Mutating an antibody Fv against a bacterial ABM domain-containing protein

The target was a bacterial ABM domain-containing protein: MTAYNVVRFRTKPGKEKAFIEAHEKTALNAAGFRKGALIKTGEGTFCFVGEWDDMDSLAAARSSMIGLLDTFRDTLEDLGGNLGVTDPVSGTVVAEVH

The starting Fv, with VH and VL each numbered sequentially, was: VH: QVQLVQSGAEVKKPGASVKVSCKASGYTFTNYFINWVRQAPGQGLEWMGWIFPSTGSTNYAQKVQGRVTMTADTSTSTAYMDLRSLRSDDTAVYYCARQLDNPDLLGDIVWGQGTTVTVSS VL: DIVMTQTPLSLSVTPGQPASISCKSSQSLDRPGAAILVYWYLQKPGQPPQLLIYKVSDRASGVPDRFSGSGSGTDFTLKISRVEAEDVGIYYCMQDNYTPKTFGQGTKVEIK

Predicted complex (target, then binder):
Amino acid sequence: MTAYNVVRFRTKPGKEKAFIEAHEKTALNAAGFRKGALIKTGEGTFCFVGEWDDMDSLAAARSSMIGLLDTFRDTLEDLGGNLGVTDPVSGTVVAEVH
Amino acid sequence: QVQLVQSGAEVKKPGASVKVSCKASGYTFTNYFINWVRQAPGQGLEWMGWIFPSTGSTNYAQKVQGRVTMTADTSTSTAYMDLRSLRSDDTAVYYCARQLDNPDLLGDIVWGQGTTVTVSS
Amino acid sequence: DIVMTQTPLSLSVTPGQPASISCKSSQSLDRPGAAILVYWYLQKPGQPPQLLIYKVSDRASGVPDRFSGSGSGTDFTLKISRVEAEDVGIYYCMQDNYTPKTFGQGTKVEIK
């Protein structure tokens, strides 16, 4: 069953370009990763959307996802609310909209 | 306060089944993996599998594949581990443990108190 | 499956002296672009495991700084700079880089 992970970010002032460039430079070589997009949602705010073959593939990719985060972690603001620099949610597809 | 509270001790005969419950409180149950880990008497820790409650997705350790079913009831915030065709070497303490989906919070792992399952003839 | 081999399996320490526990994986846990997810747990008698170290070297909240973790590749180490009576129990390493998650066989630490 196709899975998605969605991660919200806020960049530090003046760090937006470095944050975007880190995503552009990175090939996420994780088994079962299909594609991803980084969406700008406002001034300094972003959302990553990743599509995966299944939850097994997404769960197995945790070390690769942390490795990627570590390359741009210093560009990010703490989100508060005991979240750190990421606000993730994951799930499987229950409906497709055409 | 995040807590995982497990069901009480069980005594079973070989060939029976056991279902251990793990009730979560103090956090959003559906956003976190629940891992199951067991420990035979005087032995080390053995990972059995995980469930992701929002999707019902599971991954089972090969050693218990085919005998275990992990489920979650999101309306009661309770995870279950059902182990069938019990053998004497399934005698162990069974733990549930919450694992965060958030890569920033790897150190925020919470364990249940453990459930002793004894399988004897 | 990744085998995690701990040495020693038992350690008797005079209070206030250092202790060192080795954990060796059956294959390298380093991969380009990936973090190393090695954890250390302490299990005190009659209790569930308690996390000490995650991501090789990061201390969990509330864990004293006398505990430190290090390592890369196949070789990982937990050090206790000065062992205290409350440190008695069984220490486990665990890897989460590959499924299934696997634990070392444990190191029992006692005070002599």

All structures and outcomes here were predicted computationally, and none was confirmed by experiment.

The first design carried VL Arg31→Lys in CDR-L1, where the arginine hydrogen-bonded to target Ser63. The modelled complex appeared about as stable as the starting one, which remained the parent. Lysine only brushed target Asn29 and Ser64, so that hydrogen bond was probably dispensable.

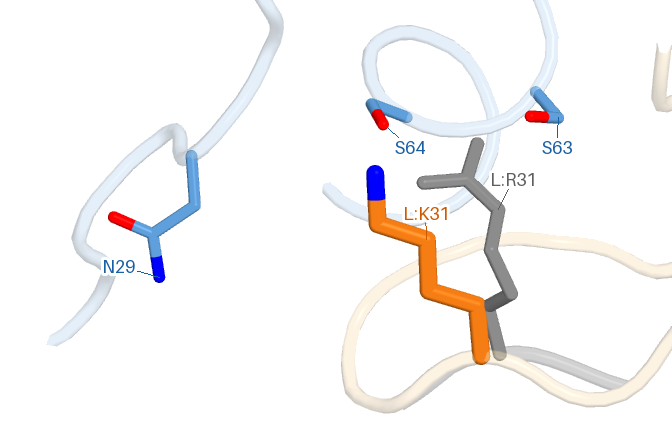
VL Arg31→Lys, with the old side chain in gray, the new one in orange, and target Asn29, Ser63 and Ser64 in blue. Throughout, dashed lines are the polar contacts of just the one model drawn; the text goes by what most predictions agree on, which may be fewer bonds.

VH Asn102→Ser shortened a CDR-H3 residue that hydrogen-bonded to target Thr86 and the backbones of Leu83 and Thr86, and lay against Pro88. It seemed not to matter for predicted binding and was not kept. Serine retained a Thr86 bond and the Pro88 contact, apparently enough here, although VH Asp104 lost its salt bridge to target Arg73.

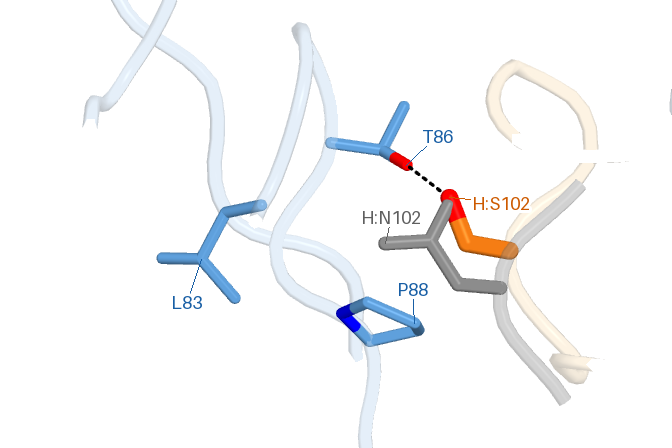
VH Asn102→Ser beside target Leu83, Thr86 and Pro88.

VH Phe33→Val removed a CDR-H1 ring that rested on target Met55 and Ala59. Predicted affinity fell sharply. Valine made no steady contact, and packing was also lost between VH Trp50 and target Asp56, and between VH Asp104 and target Gly84. Though hydrophobic, valine was probably too short to reach the nonpolar patch.

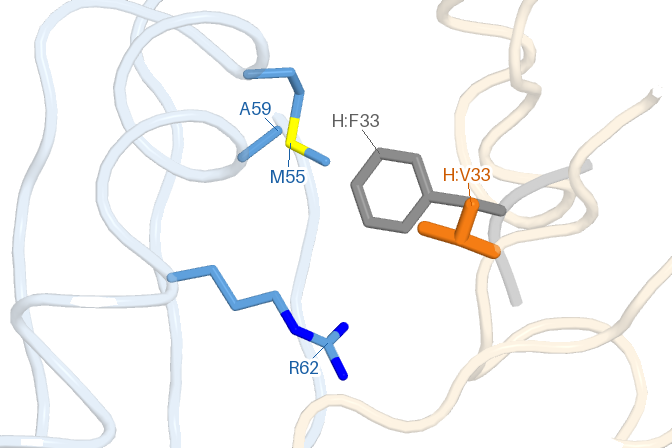
VH Phe33→Val with target Met55, Ala59 and Arg62.

VL Thr99→Val changed a CDR-L3 residue with no consistent target contact. The binding prediction was essentially unchanged, and the parent stayed. The similarly sized valine merely grazed target Ala60, presumably burying too little surface to matter.

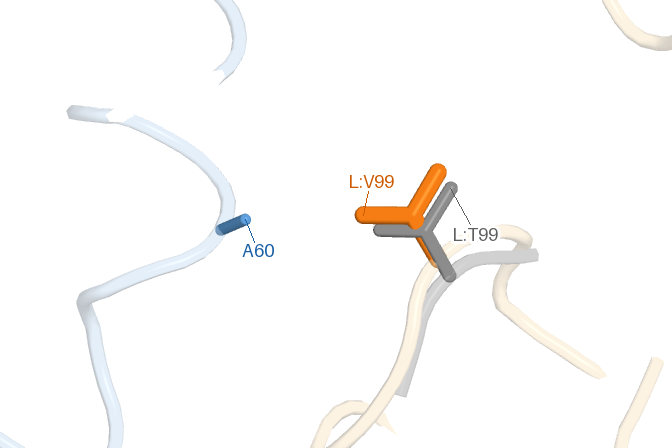
VL Thr99→Val near target Ala60.

VL Ala35→Leu enlarged a CDR-L1 residue that touched target Ile66 and shared a main-chain hydrogen bond with Ser63. The modelled complex appeared far less stable than the parent. The Fv could not be placed reliably, but with the backbones so close, there may have been no room for leucine.

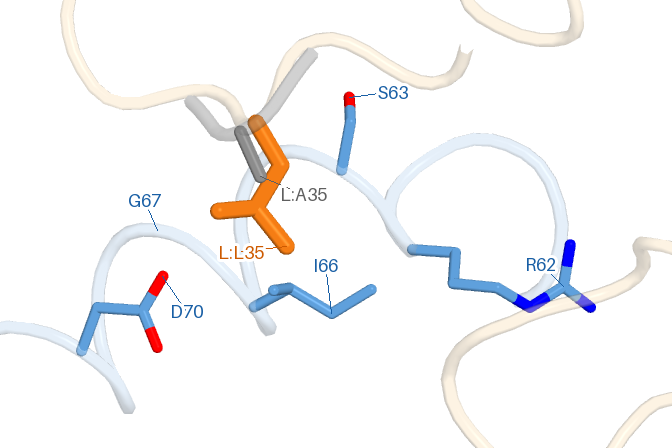
VL Ala35→Leu laid onto the parent's pose, with target Arg62, Ser63, Ile66, Gly67 and Asp70.

VH Leu105→Arg replaced a CDR-H3 residue that only skimmed target Asn82 and Leu83. The mutation seemed to help predicted binding, and this design became the parent. Arginine packed against both loop residues and hydrogen-bonded to the Asn82 backbone, while VH Asn31 gained contact with target Val89. A long hydrogen-bond donor plausibly suited the loop's accessible backbone better than leucine did.

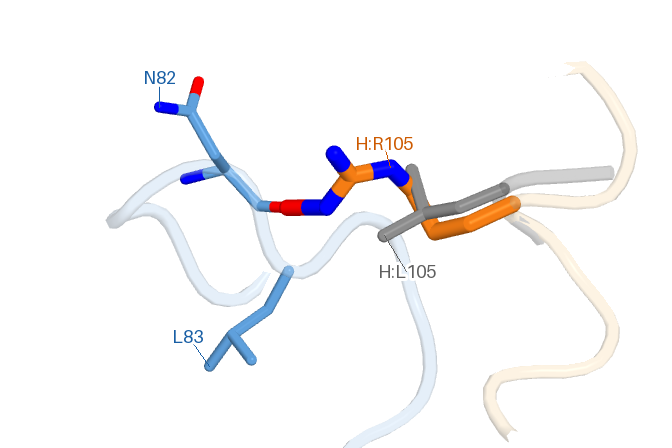
VH Leu105→Arg beside target Asn82 and Leu83.

VH Phe33→Glu put an acid in place of the ring covering target Met55 and Ala59. Computed affinity decreased. Glutamate formed a salt bridge with target Arg62, but VH Trp50 left target Met55, and VH Phe52 traded target Ser90 for Ala59. Taken with the valine result, this suggested a need for aromatic bulk that an ion pair could not replace.

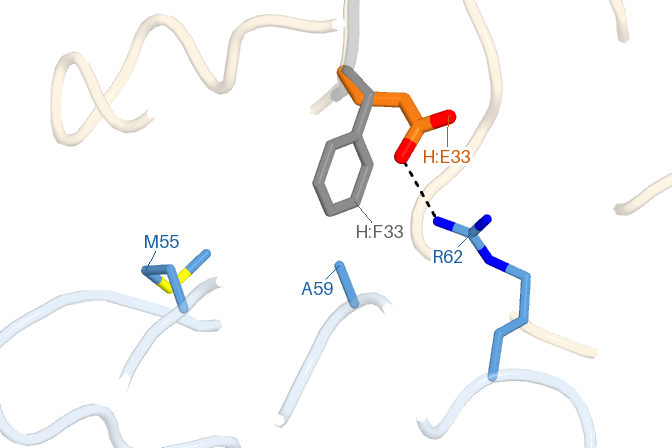
VH Phe33→Glu with target Met55, Ala59 and Arg62.

VH Asp104→Val altered a CDR-H3 residue that lay along target Gly84, Val85 and Thr86 and hydrogen-bonded to the Val85 backbone. The prediction was a loss of binding. Valine kept only the Thr86 contact, and VH Asn31 left target Val89. This stretch of backbone probably needed a polar partner.

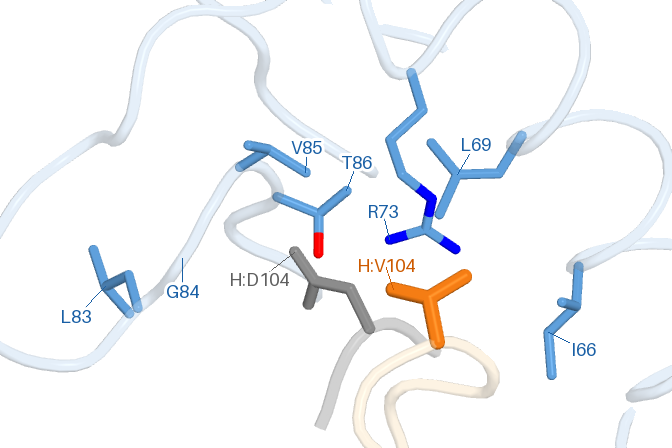
VH Asp104→Val among target residues including Arg73, Gly84, Val85 and Thr86.

VH Asn102→Asp exchanged amide for acid where the asparagine bonded to target Leu83 and Thr86 and touched Pro88. The complex was predicted to be less stable than the parent. Aspartate kept Pro88 and a Thr86 bond but lost the backbone bonds, perhaps because its side chain cannot donate hydrogen bonds. Serine had lost them harmlessly, however, so the charge or the changed parent may also have mattered.

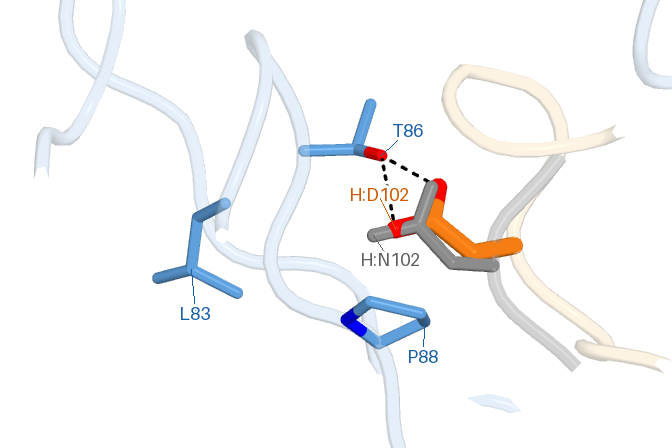
VH Asn102→Asp beside target Leu83, Thr86 and Pro88.

VH Thr58→Arg + VH Asn102→Leu changed that same asparagine together with a CDR-H2 threonine that scarcely reached target Asp56. The pair seemed to hurt modelled binding. Arginine stayed equally peripheral, and leucine kept target Pro88 but made no hydrogen bonds, although VH Arg105 picked up the target Leu83 backbone. Lost polarity at VH 102 was a plausible cause, but neither mutation was tested alone.

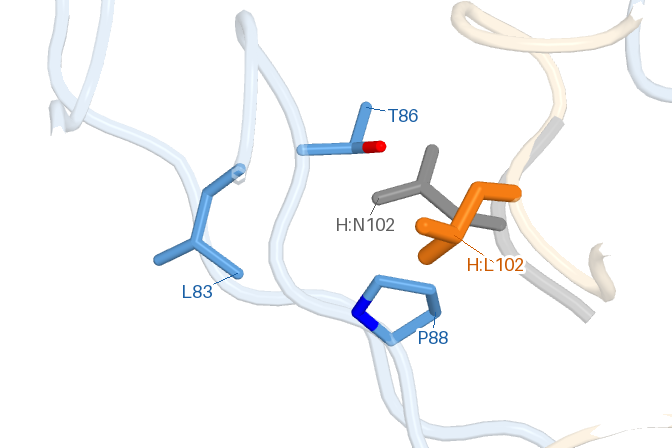
VH Asn102→Leu with target Leu83, Thr86 and Pro88.

VL Asn97→Leu replaced a CDR-L3 residue in glancing contact with target Ser63. Expected affinity dropped steeply. Leucine touched Ser63 just as lightly, and VL Leu37 came away from target Arg62, changes too small to explain so large an effect.

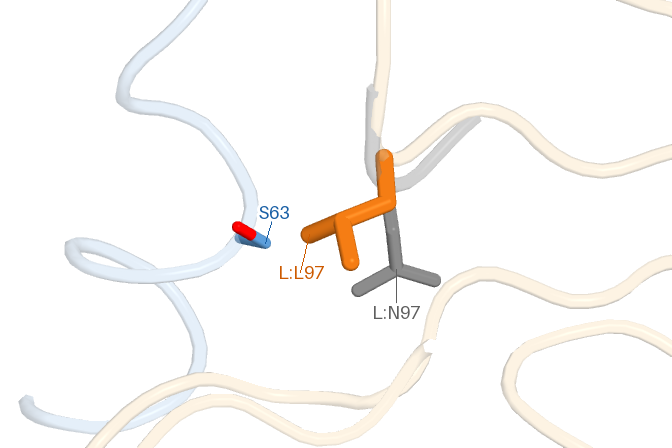
VL Asn97→Leu near target Ser63.

VL Asp96→Tyr changed the neighbouring CDR-L3 acid, which had formed a salt bridge with target Arg62 at the start but only brushed it in this parent. A large loss of binding was predicted. No reliable pose emerged, leaving both added bulk and lost charge as possible causes.

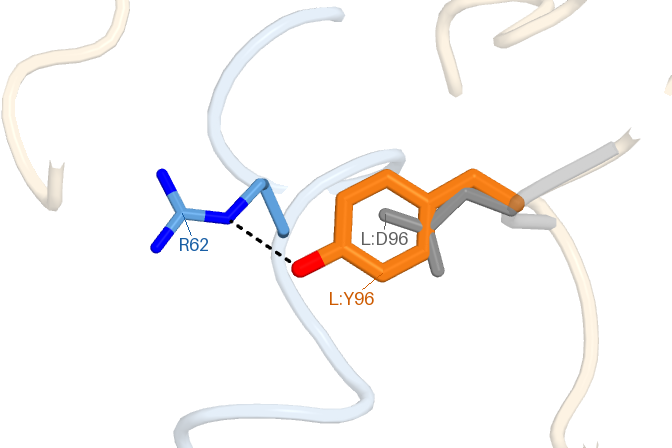
VL Asp96→Tyr near target Arg62.

VL Leu37→Ile + VL Asp96→Trp altered that aspartate along with a CDR-L1 leucine lying against target Arg62, Ser63 and Ile66. The computed complex appeared much less stable than the parent. Its geometry was again uncertain, and the two effects could not be separated, although the tyrosine result made tryptophan a reasonable suspect.

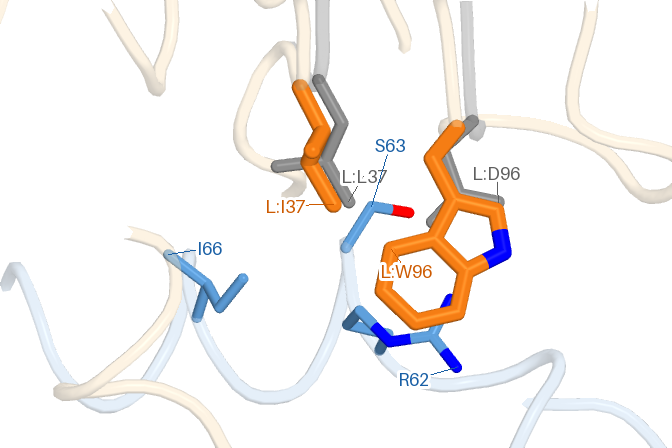
VL Leu37→Ile + VL Asp96→Trp with target Arg62, Ser63 and Ile66.

VL Asp96→Ser put a small neutral residue in place of the acid bordering target Arg62. This seemed to hurt predicted binding badly. Serine had no lasting target contact, and VH Asn31 lost target Val89. Since small and large replacements both fared poorly, the aspartate probably supplied a useful charge near Arg62 or supported its own loop.

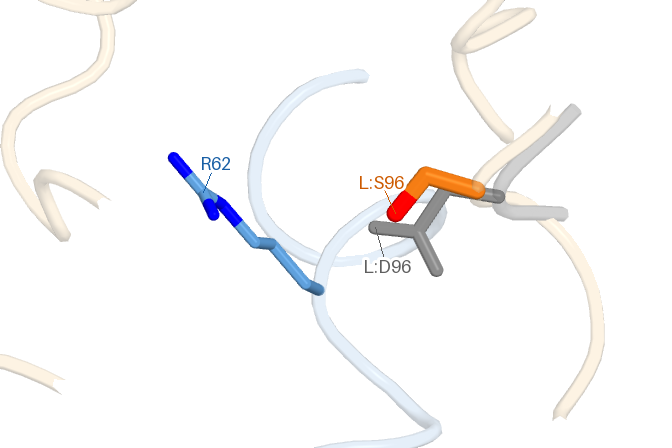
VL Asp96→Ser near target Arg62.

VH Trp50→His + VH Thr55→His changed CDR-H2, where tryptophan covered target Met55, Asp56 and Ala59, and threonine met Gly91 and Thr92. Modelled affinity decreased greatly. VH His50 made no steady contact, while VH His55 touched target Met55 and Thr92. VH Phe33, Phe52 and Arg105 also lost packing. Disruption of the aromatic cluster seemed a likely cause, though neither mutation was isolated.

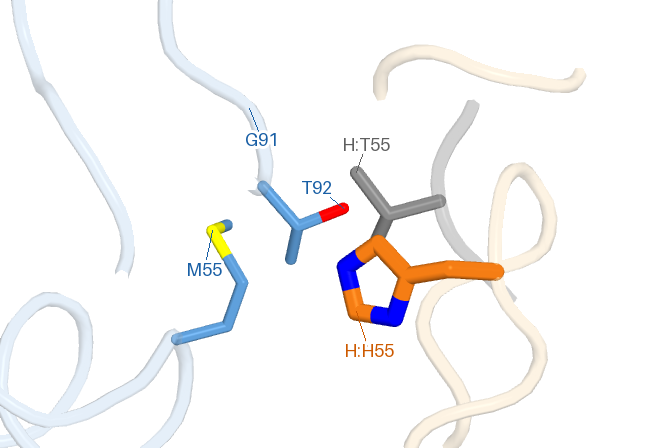
VH Thr55→His with target Met55, Gly91 and Thr92.

VH Gln99→Glu + VH Asp101→Ile altered CDR-H3, where glutamine grazed target Arg62 and aspartate hydrogen-bonded to target Ser90. The prediction was a gain in binding, and both mutations were carried forward. Glutamate formed a salt bridge with Arg62, while isoleucine bonded to Arg62 through its own backbone and leaned on target Pro88. The relocated charge, the nonpolar packing or both could have been responsible.

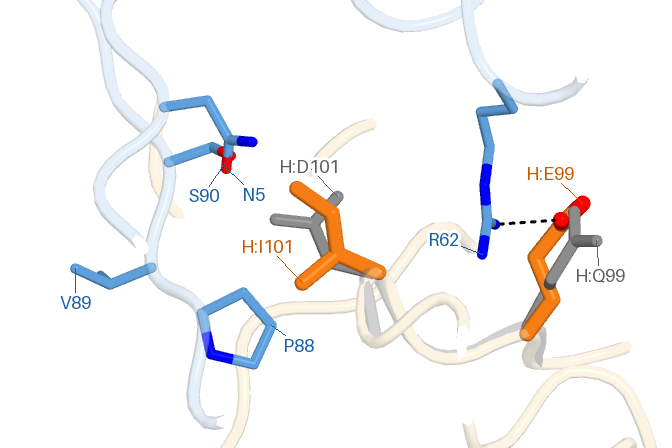
VH Gln99→Glu + VH Asp101→Ile with target Asn5, Arg62, Pro88, Val89 and Ser90.

VH Asn102→Ser was then made in this parent, where the asparagine only packed against target Pro88. The modelled complex appeared less stable. Serine kept Pro88 and added a bond to target Thr86, and VH Asn31 bonded to the Pro88 backbone, so the contacts did not explain the loss. Tolerance of serine apparently depended on the surrounding loop sequence.

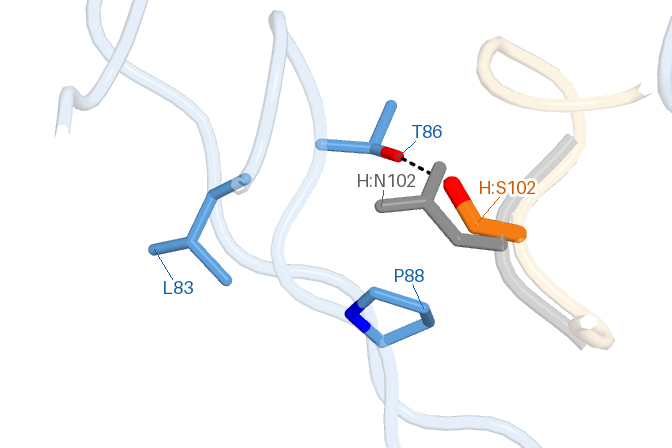
VH Asn102→Ser with target Leu83, Thr86 and Pro88.

VH Pro103→Leu replaced a CDR-H3 proline resting on target Ile66 and Leu69. Predicted affinity increased, and the mutation was kept. Leucine lay against target Arg62, Met65 and Ile66, probably fitting the helix's nonpolar surface better, although freeing the backbone from the proline ring may also have helped.

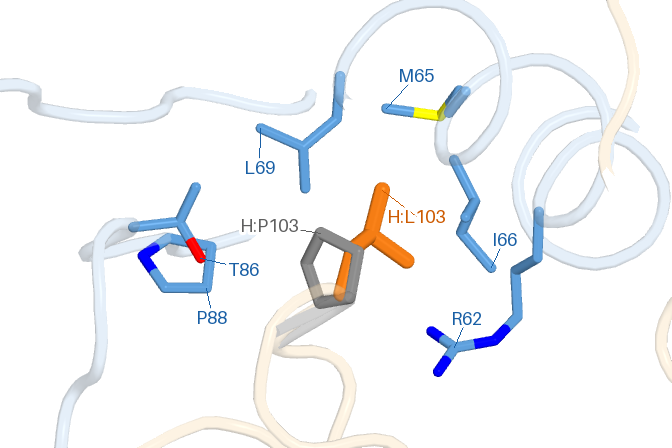
VH Pro103→Leu among target residues including Arg62, Met65, Ile66 and Leu69.

That design was the best overall, with predicted binding far better than at the start. It carried VH Gln99→Glu + Asp101→Ile + Pro103→Leu + Leu105→Arg, all in CDR-H3, with VL unchanged: VH: QVQLVQSGAEVKKPGASVKVSCKASGYTFTNYFINWVRQAPGQGLEWMGWIFPSTGSTNYAQKVQGRVTMTADTSTSTAYMDLRSLRSDDTAVYYCARELINLDRLGDIVWGQGTTVTVSS VL: DIVMTQTPLSLSVTPGQPASISCKSSQSLDRPGAAILVYWYLQKPGQPPQLLIYKVSDRASGVPDRFSGSGSGTDFTLKISRVEAEDVGIYYCMQDNYTPKTFGQGTKVEIK

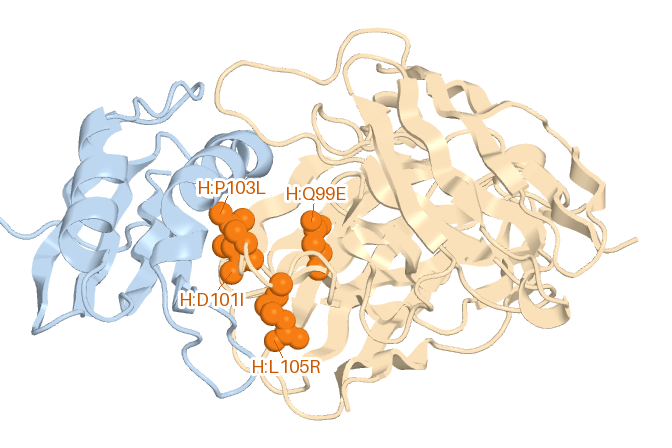
The whole final complex, with the target in pale blue, the Fv in pale orange and side chains differing from the start as orange spheres.

Overall, the predictions favored a CDR-H3 that matched its chemistry to each part of the site. At the target helix, that meant an acid at VH 99 for Arg62 and a leucine at VH 103 for Met65 and Ile66. The acid arrived together with a nonpolar VH 101 over target Pro88, so the two were supported only as a pair. Along target Asn82 to Thr86, the preference was for polar side chains able to bond to backbone, namely VH Asn102, Asp104 and Arg105, with Asp104 also pairing with target Arg73.

Elsewhere, the predictions favored keeping aromatic rings at VH 33 and probably VH 50 over target Met55 and Ala59, a small residue at VL 35 against the helix, and VL Asp96 and Asn97 despite their sparse contacts. They argued against shrinking those rings, crowding VL 35, replacing the polar residues at VH 102 and 104, or assuming that a residue is free to change because it hardly touches the target.